The target is an NADP-binding protein from Dacryopinax primogenitus, or possibly one domain of it. The site spans a helix bearing both greasy and charged side chains, a neighbouring helix, and several strands.

Target sequence: MSEAQVWLVTGANSGFGKLMIELVLRRGGKCVATSIDPSALKPLEEAYRGSLLNLYLDVNNESEILAAFSEARETFGRVDVVFNNAGLLLRGVVESVPEATARKVFDVNFWGSTNVTKEAVRFFREVNGPKRGGKMVVVSSSSGIVAGPLFAHYAASKQAVEAVTVGMSKELKPEWNIQALSLSSHKNTCSTL

The binder is an antibody Fv, with this starting sequence: VH: EVQLQQFGAELVKPGASVKISCKASGYFFIIHPMDWVKQSHGKSLEWIGDIFPLVDWVVYNQKFKGKATLTVDKSSSTAYMELRSLTSEDTAIYYCARLADFVFDHWGQGTSVTVSS VL: DIVMTQSPSSLSVSAGEKVTMSCKSSQSLFSVQFKKNGLAWYQQKPGQPPKLLISGASTRESGVPDRFTGSGSGTDFTLTISSVQAEDLAVYYCQNTRRTPYTFGAGTKLELK

Co-folded model of the target and the binder:
């Protein structure tokens, strides 16, 4: 029998993150939903009391990342899957996008995602332990969106996080029982790195 | 053009095991659970369980725990179900079906398993 | 487990007639949070796998003729065929999609006189 899974999801308030929360909860799993707008999931809290923890998390704030994982430990005792999904879309011509705007996209898509990944690996090693380990799923862009007109900074940010994810996955030791998975919608693939 | 390909028939002896396959194409296999459904002759449909390929997460109908084992091969987009310790009660058609938005929107043609005494 | 009860077990009708079949669940299938009924209808012709007709109790799937209508909410659901055609001869199943195990009704067999 499979034990009910505990998921931590970033960017849970809309889009793919919210859909994943629904899938997990309706399959009998437990979720730590994190986002910059927890009010979007407020209606689910009463229906899934005991199975859903709905938290504010700005992935640019490392102390909030630590707090979210701490609350996950206190509430569910473990996290089996981290669904690293938070991100910003940026549309603009390269010559016209203000540098500050482009840097903000990297702060979320690259640095925020990387910091969530680092804390997830620590959590899997130190809280779950080597018998349980865990799975890190990093949502990357499809190649159909990558480097297209108007999306160059967004595509660059997603390529950067994918490269770090590949690099970190090669640093993982087998005895840690940790998988790093890259989810690409364009290839219909999930790569065990 | 979602397609779920199953092969048509297995004749097996009581006490043996059988492993049947469901090859998926035309969609993003990893993010859709694959479900298995039993239909005995002249009877209704019974849900066996599903597997979420992204993380190899299996949920079973309690009635089929210990009878069925669900696995996937992500590289070939293929789902498998193994049935063990076969009896005449396991004689049925077994379907794979894709779960999308919590309905089974595409079904394989089914594999007929016959357990002969 | 959510028990799905379909009635009648069979119907025999003439071409062009309107038919209605019932599906009742032992627990509510309505999710206030997702604003959906976890109820699907399938059509199964002899020698074929089931085919999805209706999702969310009332949403027709692409390619399903307008004569098929799903209705109801909570615990009481209805599939209606406004003008039965020869190609509609099948067994119709309702299914709980609200929570596992995803249980099916026993089916309603539609026959043409």
């Amino acid at each position: 029998m499979s034990e009910a899974q505990v998921w931590l999801v970033t960017g849970a308030n809309s889009g793919f993150g919210k859909l994943m929360i629904e899938l997990v909860l309706r399959r009998g799993g437990k979720c730590v939903a994190t986002s910059i707008d927890p009010s979007a999931l407020k209606p689910l809290e009463e229906a899934y009391r005991g199975s859903l923890l709905n938290l504010y998390l700005d992935v640019n704030n490392e102390s909030e990342i630590l707090a979210a994982f701490s609350e996950a430990r206190e509430t569910f005792g473990r996290v089996d899957v981290v669904f690293n999904n938070a991100g910003l879309l940026l549309r603009g011509v390269v010559e016209s996008v203000p540098e500050a705007t482009a840097r903000k996209v990297f702060d979320v898509n690259f640095w925020g995602s990387t910091n969530v990944t680092k804390e997830a690996v620590r959590f899997f090693r130190e809280v779950n332990g080597p018998k349980r380990g865990g799975k890190m799923v990093v949502v990357s862009s499809s190649s159909g969106i990558v480097a297209g007109p108007l999306f160059a900074h967004y595509a660059a940010s997603k390529q950067a996080v994918e490269a770090v994810t590949v690099g970190m996955s090669k640093e993982l030791k087998p005895e840690w029982n940790i998988q790093a998975l890259s989810l690409s919608s364009h290839k219909n693939t999930c790569s065990t790195l | 053009e979602v397609q779920l390909q199953q092969f048509g028939a297995e004749l097996v002896k009581p006490g043996a095991s059988v492993k049947i396959s469901c090859k998926a194409s035309g969609y993003f296999f990893i993010i859709h659970p694959m479900d298995w459904v039993k239909q005995s002759h002249g009877k209704s449909l019974e849900w066996i369980g599903d597997i979420f390929p992204l993380v190899d997460w299996v949920v079973y109908n309690q009635k089929f725990k210990g009878k069925a084992t669900l696995t996937v091969d992500k590289s070939s987009s293929t789902a498998y179900m193994e049935l063990r310790s076969l009896t005449s009660e396991d004689t049925a058609i077994y379907y794979c079906a894709r779960l999308a938005d919590f309905v089974f929107d595409h079904w394989g043609q089914g594999t007929s398993v016959t357990v002969s005494s | 487990d959510i028990v799905m009860t379909q009635s009648p077990s069979s119907l025999s009708v003439s071409a062009g007639e309107k038919v209605t079949m019932s599906c009742k669940s032992s627990q509510s299938l309505f999710s206030v949070q997702f604003k959906k009924n976890g109820l699907a209808w399938y059509q199964q012709k002899p020698g074929q796998p089931p085919k999805l007709l209706i999702s969310g109790a009332s949403t027709r799937e692409s390619g399903v003729p307008d004569r098929f209508t799903g209705s109801g909410s909570g615990t009481d659901f209805t599939l209606t065929i406004s003008s039965v055609q020869a190609e509609d001869l099948a067994v119709y199943y309702c299914q709980n999609t609200r929570r596992t195990p995803y249980t099916f009704g026993a089916g309603t067999k539609l026959e043409l006189k």

Binder residues are marked HC or LC for the heavy or light chain, numbered sequentially along each; unmarked residues are the target's. Each variant is compared with the parent, the best design so far. Every structure, and every gain, loss or tie in binding, is estimated by computation rather than measured.

What happens if we change HC Val58 to Glu, at a CDR-H2 position with a backbone hydrogen bond to Ser2?

Prediction: The variant binds about as tightly as the parent, which stays. The glutamate only grazes Ser2 and Arg27, forming no salt bridge, so its charge seems to add little.

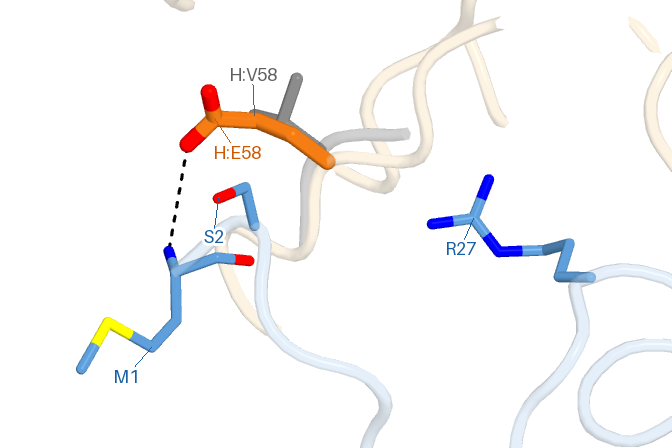
HC Val58 to Glu near Met1, Ser2 and Arg27, with the old side chain gray, the new one orange and target residues blue. The close-ups each come from a single predicted structure, whose polar contacts are dashed; the discussion ignores those that don't recur across predictions.

What about HC Val58 to Ile, together with HC Leu99 to Glu and HC Asp101 to Leu? The valine has its bond to Ser2, while the other two, in CDR-H3, have no steady target contact.

Prediction: This combination is predicted to bind more tightly and becomes the parent. HC Leu101 packs against Leu19, as HC Phe102 now does, while HC Ile58 and HC Glu99 merely brush the target. Covering an exposed leucine with nonpolar side chains plausibly helps, but no single replacement can take the credit.

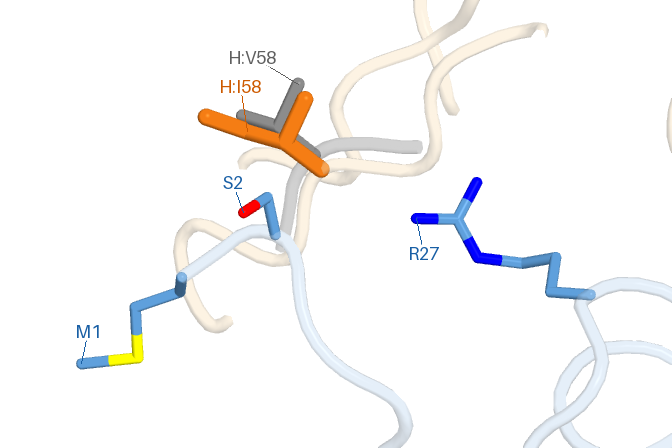
HC Val58 to Ile beside Met1, Ser2 and Arg27.

Suppose we combine HC Phe28 to Leu, HC Phe52 to Trp and HC Val55 to Trp? In CDR-H1, HC Phe28 lies over Leu183, Asn188 and their neighbours. In CDR-H2, HC Phe52 rests on Trp7, Met20 and Leu23, and HC Val55 on Trp7, Val81 and Lys135.

Prediction: Binding is expected to be much weaker, so the parent stays. HC Leu28 hardly reaches the target, and HC Trp52 leaves the hydrophobic patch for Arg27. HC Trp55 reaches Val137 and Leu181 but loses Lys135. Disrupted packing is a likely cause, though the replacements cannot be judged separately.

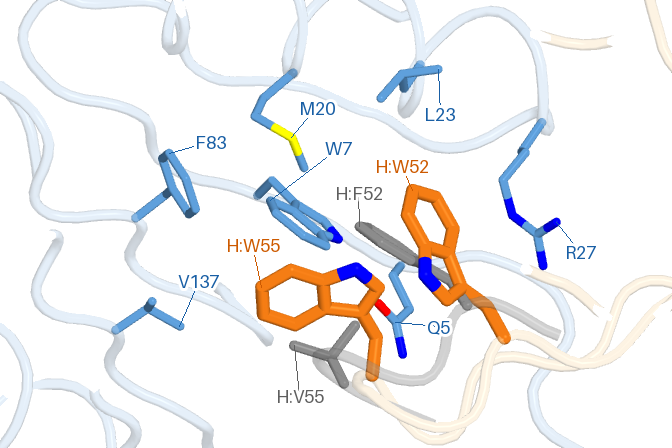
HC Val55 to Trp and HC Phe52 to Trp among Gln5, Trp7, Met20, Leu23, Arg27 and Val137.

How does HC Leu54 to Phe fare, where the CDR-H2 leucine sits against the strand residue Val137?

Prediction: The variant is predicted to bind far more weakly and is dropped. The ring touches Trp7, Val81, Lys135, Val137 and Leu181, but HC Val55 loses Val81 and Lys135, and HC Lys74 comes near the like-charged Lys135. The phenylalanine apparently takes its neighbour's place and shifts the loop, so a residue can touch more while the design suffers.

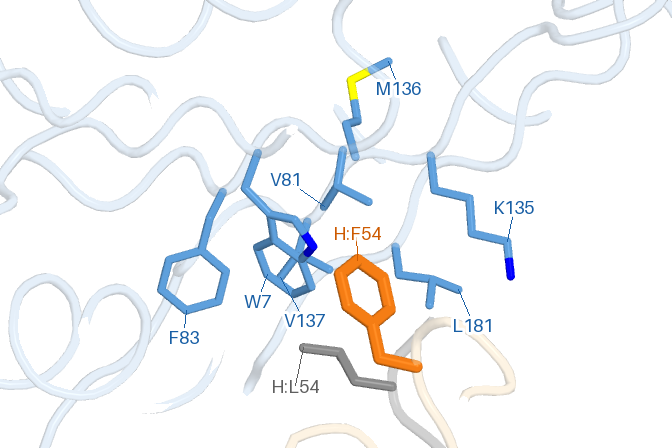
HC Leu54 to Phe with Trp7, Val81, Lys135, Val137 and Leu181.

And HC Ile30 to Tyr, where CDR-H1 meets Cys190?

Prediction: Computed binding is essentially unchanged, and the parent stays. The tyrosine also rests on Cys190, suggesting that this position has room for a ring but no particular use for one.

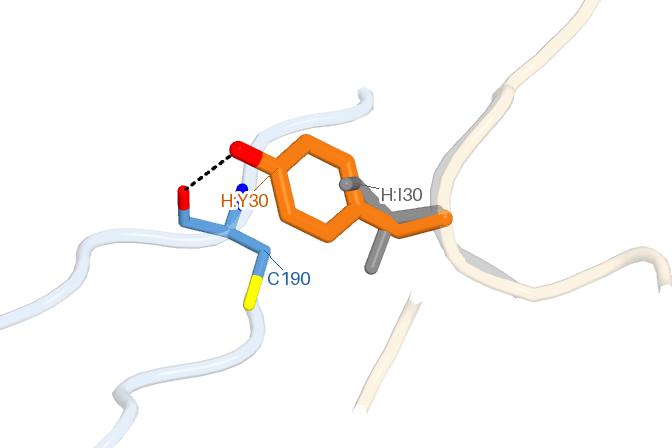
HC Ile30 to Tyr next to Cys190.

What follows from LC Arg98 to Leu? This CDR-L3 arginine forms a salt bridge with Glu22, hydrogen-bonds to Tyr48 and lies near Arg26.

Prediction: Tighter binding is predicted, making this the new parent. The leucine only skims Glu22 and Arg26, and LC Gln33 gains a hydrogen bond to Glu22. Relief of the repulsion from Arg26 may outweigh the lost bonds.

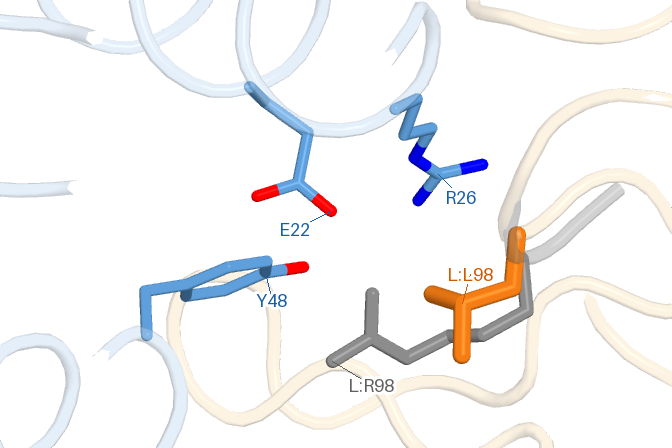
LC Arg98 to Leu near Glu22, Arg26 and Tyr48.

Does HC Ala100 to Gly matter, at a CDR-H3 residue with no steady target contact?

Prediction: The glycine variant is predicted to bind more weakly and is set aside. It comes just within reach of Arg26, while elsewhere the bonds from HC Asp56 to Lys135 and from LC Gln33 to Glu22 disappear. Local contacts do not explain this; glycine may make the loop too flexible.

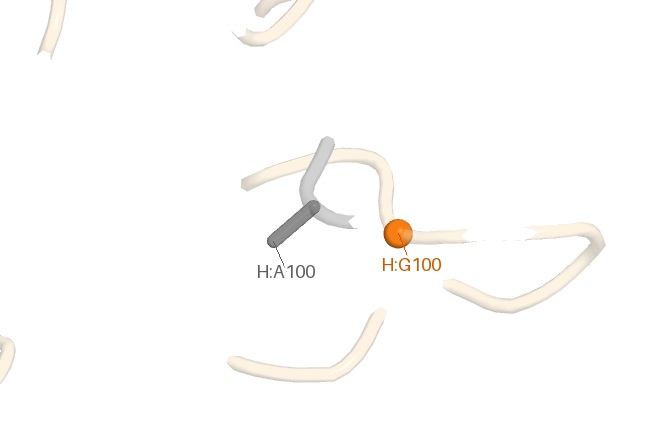
HC Ala100 to Gly, with no target residue close enough to draw.

What if we make HC Trp57 to Ala, HC Ile58 to Phe and LC Ser31 to Lys together? The CDR-H2 tryptophan packs among Gln5, Trp7, Val24, Arg27 and Gly29 and hydrogen-bonds to the Glu3 backbone. The isoleucine pairs its backbone with Met1, and the CDR-L1 serine hydrogen-bonds to Glu22.

Prediction: Modelled binding is much weaker, and we keep the parent. HC Ala57 retains only a backbone bond to Arg27, HC Phe58 contacts Ser2, and LC Lys31 finds no steady partner. Losing the tryptophan's broad packing is the likeliest cause, although it is not isolated here.

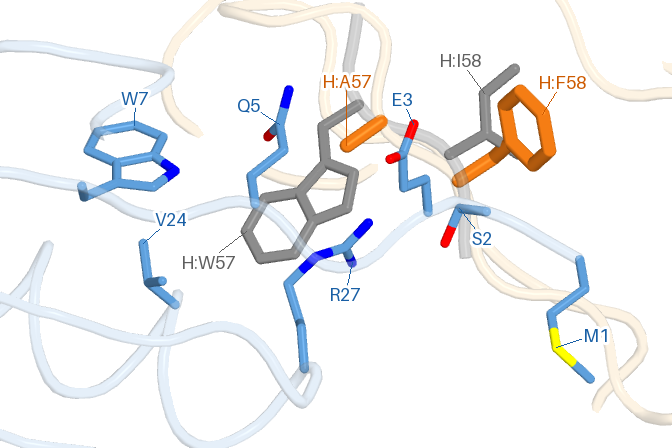
HC Trp57 to Ala and HC Ile58 to Phe with Met1, Ser2, Glu3, Gln5, Trp7, Val24 and Arg27.

Now take HC Asp50 to Ser, at a CDR-H2 position that forms a salt bridge with Arg27. Which way does it go?

Prediction: The serine variant is predicted to bind more tightly and takes over as parent. It holds Arg27 through hydrogen bonds instead. Burying a carboxylate means stripping away its water, so a small neutral partner may satisfy the arginine at lower cost.

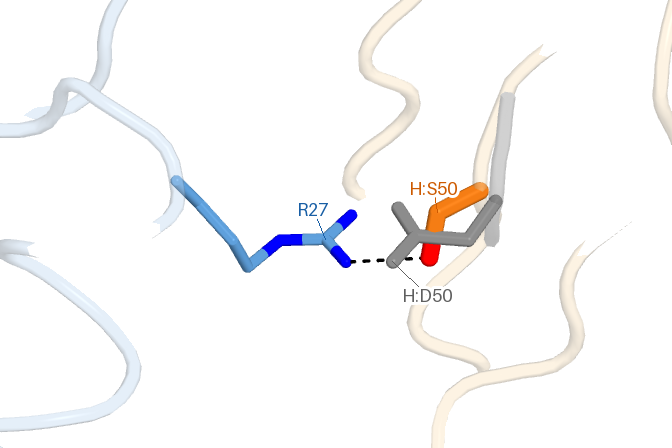
HC Asp50 to Ser beside Arg27.

What comes of combining HC Leu54 to Ile, HC Trp57 to Tyr and LC Arg99 to Asp? The leucine touches Val137, the tryptophan lies among Trp7, Val24 and Arg27, and the CDR-L3 arginine grazes Arg26.

Prediction: Far weaker binding is expected, and the parent remains. The antibody adopts a different pose, with HC Ile54 on Leu88, HC Tyr57 around Leu90 and Val97, and LC Asp99 on Leu150. Even similar side chains may fail to preserve the CDR-H2 fit, but any of these replacements could be responsible.

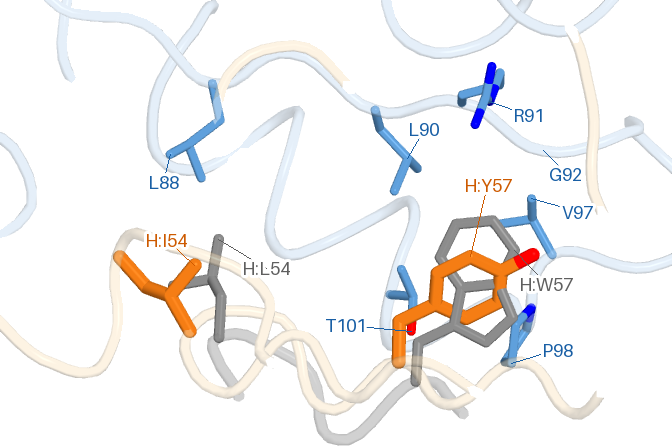
HC Trp57 to Tyr and HC Leu54 to Ile near Leu88, Leu90, Val97, Pro98 and Thr101, with the parent overlaid on the variant's pose.

How about HC Phe102 to Trp, where the CDR-H3 ring lies along the helix on Leu19, Glu22, Leu23 and Arg26?

Prediction: This variant is computed to bind more weakly and is not kept. The tryptophan packs only on Glu22, and LC Ser31 and LC Gln33 lose their hydrogen bonds to that residue. The larger ring probably cannot settle against the leucines, and a new salt bridge from HC Glu99 to Arg26 does not compensate.

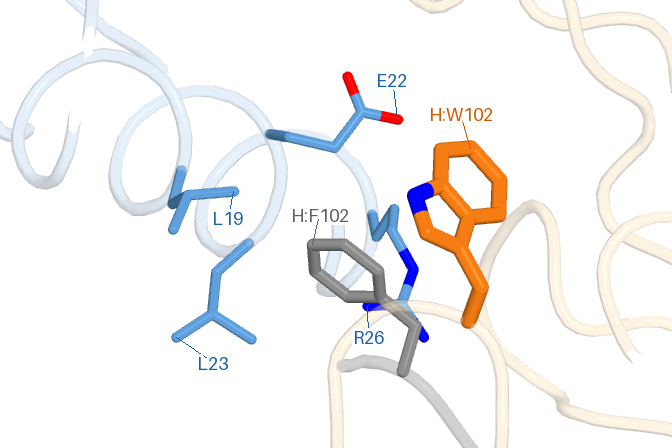
HC Phe102 to Trp with Leu19, Glu22, Leu23 and Arg26.

What does HC Ile58 to Pro do, where the isoleucine now only brushes Ser2 and Arg27?

Prediction: Binding is predicted to stay about level, so the parent stands. Proline makes the same faint contacts. As with the earlier glutamate, the side chain here seems to matter little.

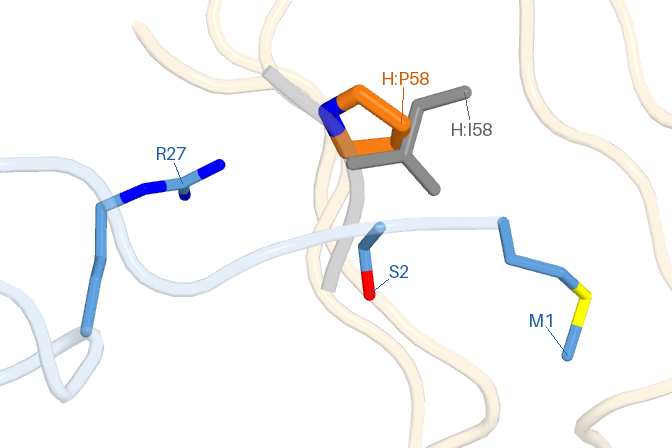
HC Ile58 to Pro near Met1, Ser2 and Arg27.

What about LC Phe34 to Tyr, adding a hydroxyl to a CDR-L1 ring that rests on Lys18, Leu19 and Glu22?

Prediction: No real difference in binding is predicted, and the parent is retained. The tyrosine packs only against Glu22, which suggests that the ring's other contacts contribute little.

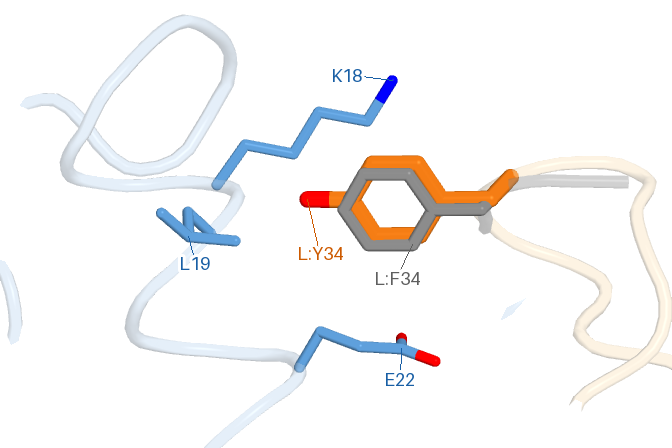
LC Phe34 to Tyr beside Lys18, Leu19 and Glu22.

And LC Gln33 to Leu, where this CDR-L1 glutamine touches Lys18 and Leu44 and hydrogen-bonds to Glu22?

Prediction: Variant and parent are expected to bind about equally, so the parent stays. The leucine gives up the hydrogen bond but packs against Lys18, Ile21, Glu22 and Leu44, apparently an even trade.

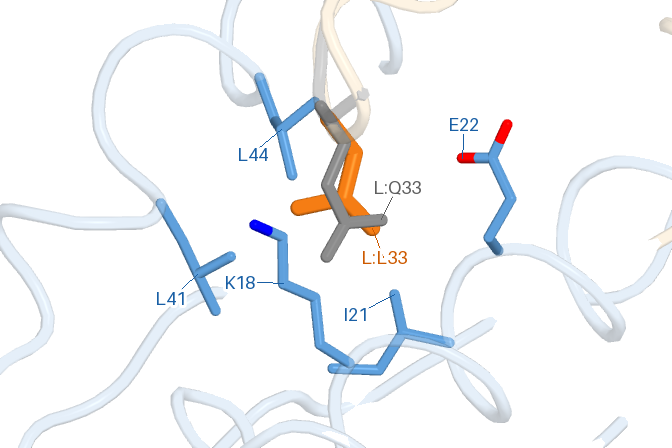
LC Gln33 to Leu among Lys18, Ile21, Glu22, Leu41 and Leu44.

What happens with HC Phe102 to Arg, placing a positive charge where the ring meets Leu19, Glu22, Leu23 and Arg26?

Prediction: The arginine variant is predicted to bind much more weakly and is discarded. It forms a salt bridge with Glu22 but sits against the like-charged Arg26, and the light chain's hydrogen bonds to Glu22 vanish. Like tryptophan, it loses Leu19 and Leu23, which suggests that covering them is this position's main job.

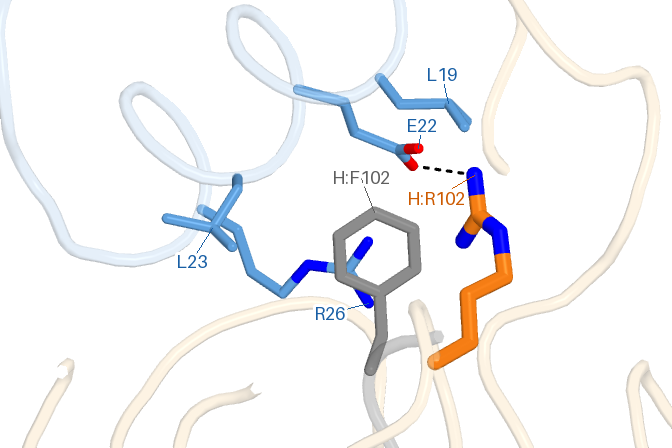
HC Phe102 to Arg with Leu19, Glu22, Leu23 and Arg26.

The best design overall carries HC Asp50 to Ser, HC Val58 to Ile, HC Leu99 to Glu, HC Asp101 to Leu and LC Arg98 to Leu. It is predicted to bind far more tightly than the starting antibody, with a confidently modelled interface.

Final sequence: VH: EVQLQQFGAELVKPGASVKISCKASGYFFIIHPMDWVKQSHGKSLEWIGSIFPLVDWIVYNQKFKGKATLTVDKSSSTAYMELRSLTSEDTAIYYCAREALFVFDHWGQGTSVTVSS VL: DIVMTQSPSSLSVSAGEKVTMSCKSSQSLFSVQFKKNGLAWYQQKPGQPPKLLISGASTRESGVPDRFTGSGSGTDFTLTISSVQAEDLAVYYCQNTLRTPYTFGAGTKLELK

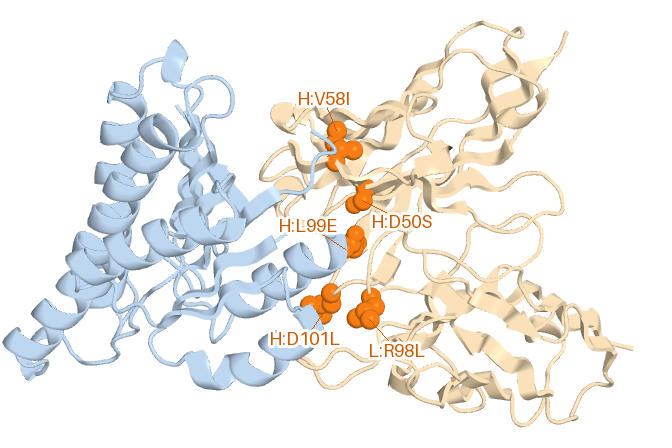
The final complex, with the target pale blue, the binder pale orange and side chains that differ from the start as orange spheres.

What does this target want from a binder? The predictions favor well-fitted hydrophobic side chains: HC Phe102 over Leu19 and Leu23, and leucine rather than phenylalanine at HC 54, beside HC Val55 on the strands. HC Phe28, HC Phe52, HC Trp57 and HC Leu101 also appear to carry the interface, though they are tested only in combinations.

Around the charged helix residues, the predictions favor neutral partners, with a small hydrogen-bonding serine at HC 50 for Arg27 and leucine at LC 98 near Glu22 and Arg26. HC 30, HC 58, LC 33 and LC 34 tolerate the alternatives tried. The things to avoid are larger rings at HC 54 and HC 102, glycine at HC 100, and an arginine that reaches Glu22 at the price of sitting beside Arg26.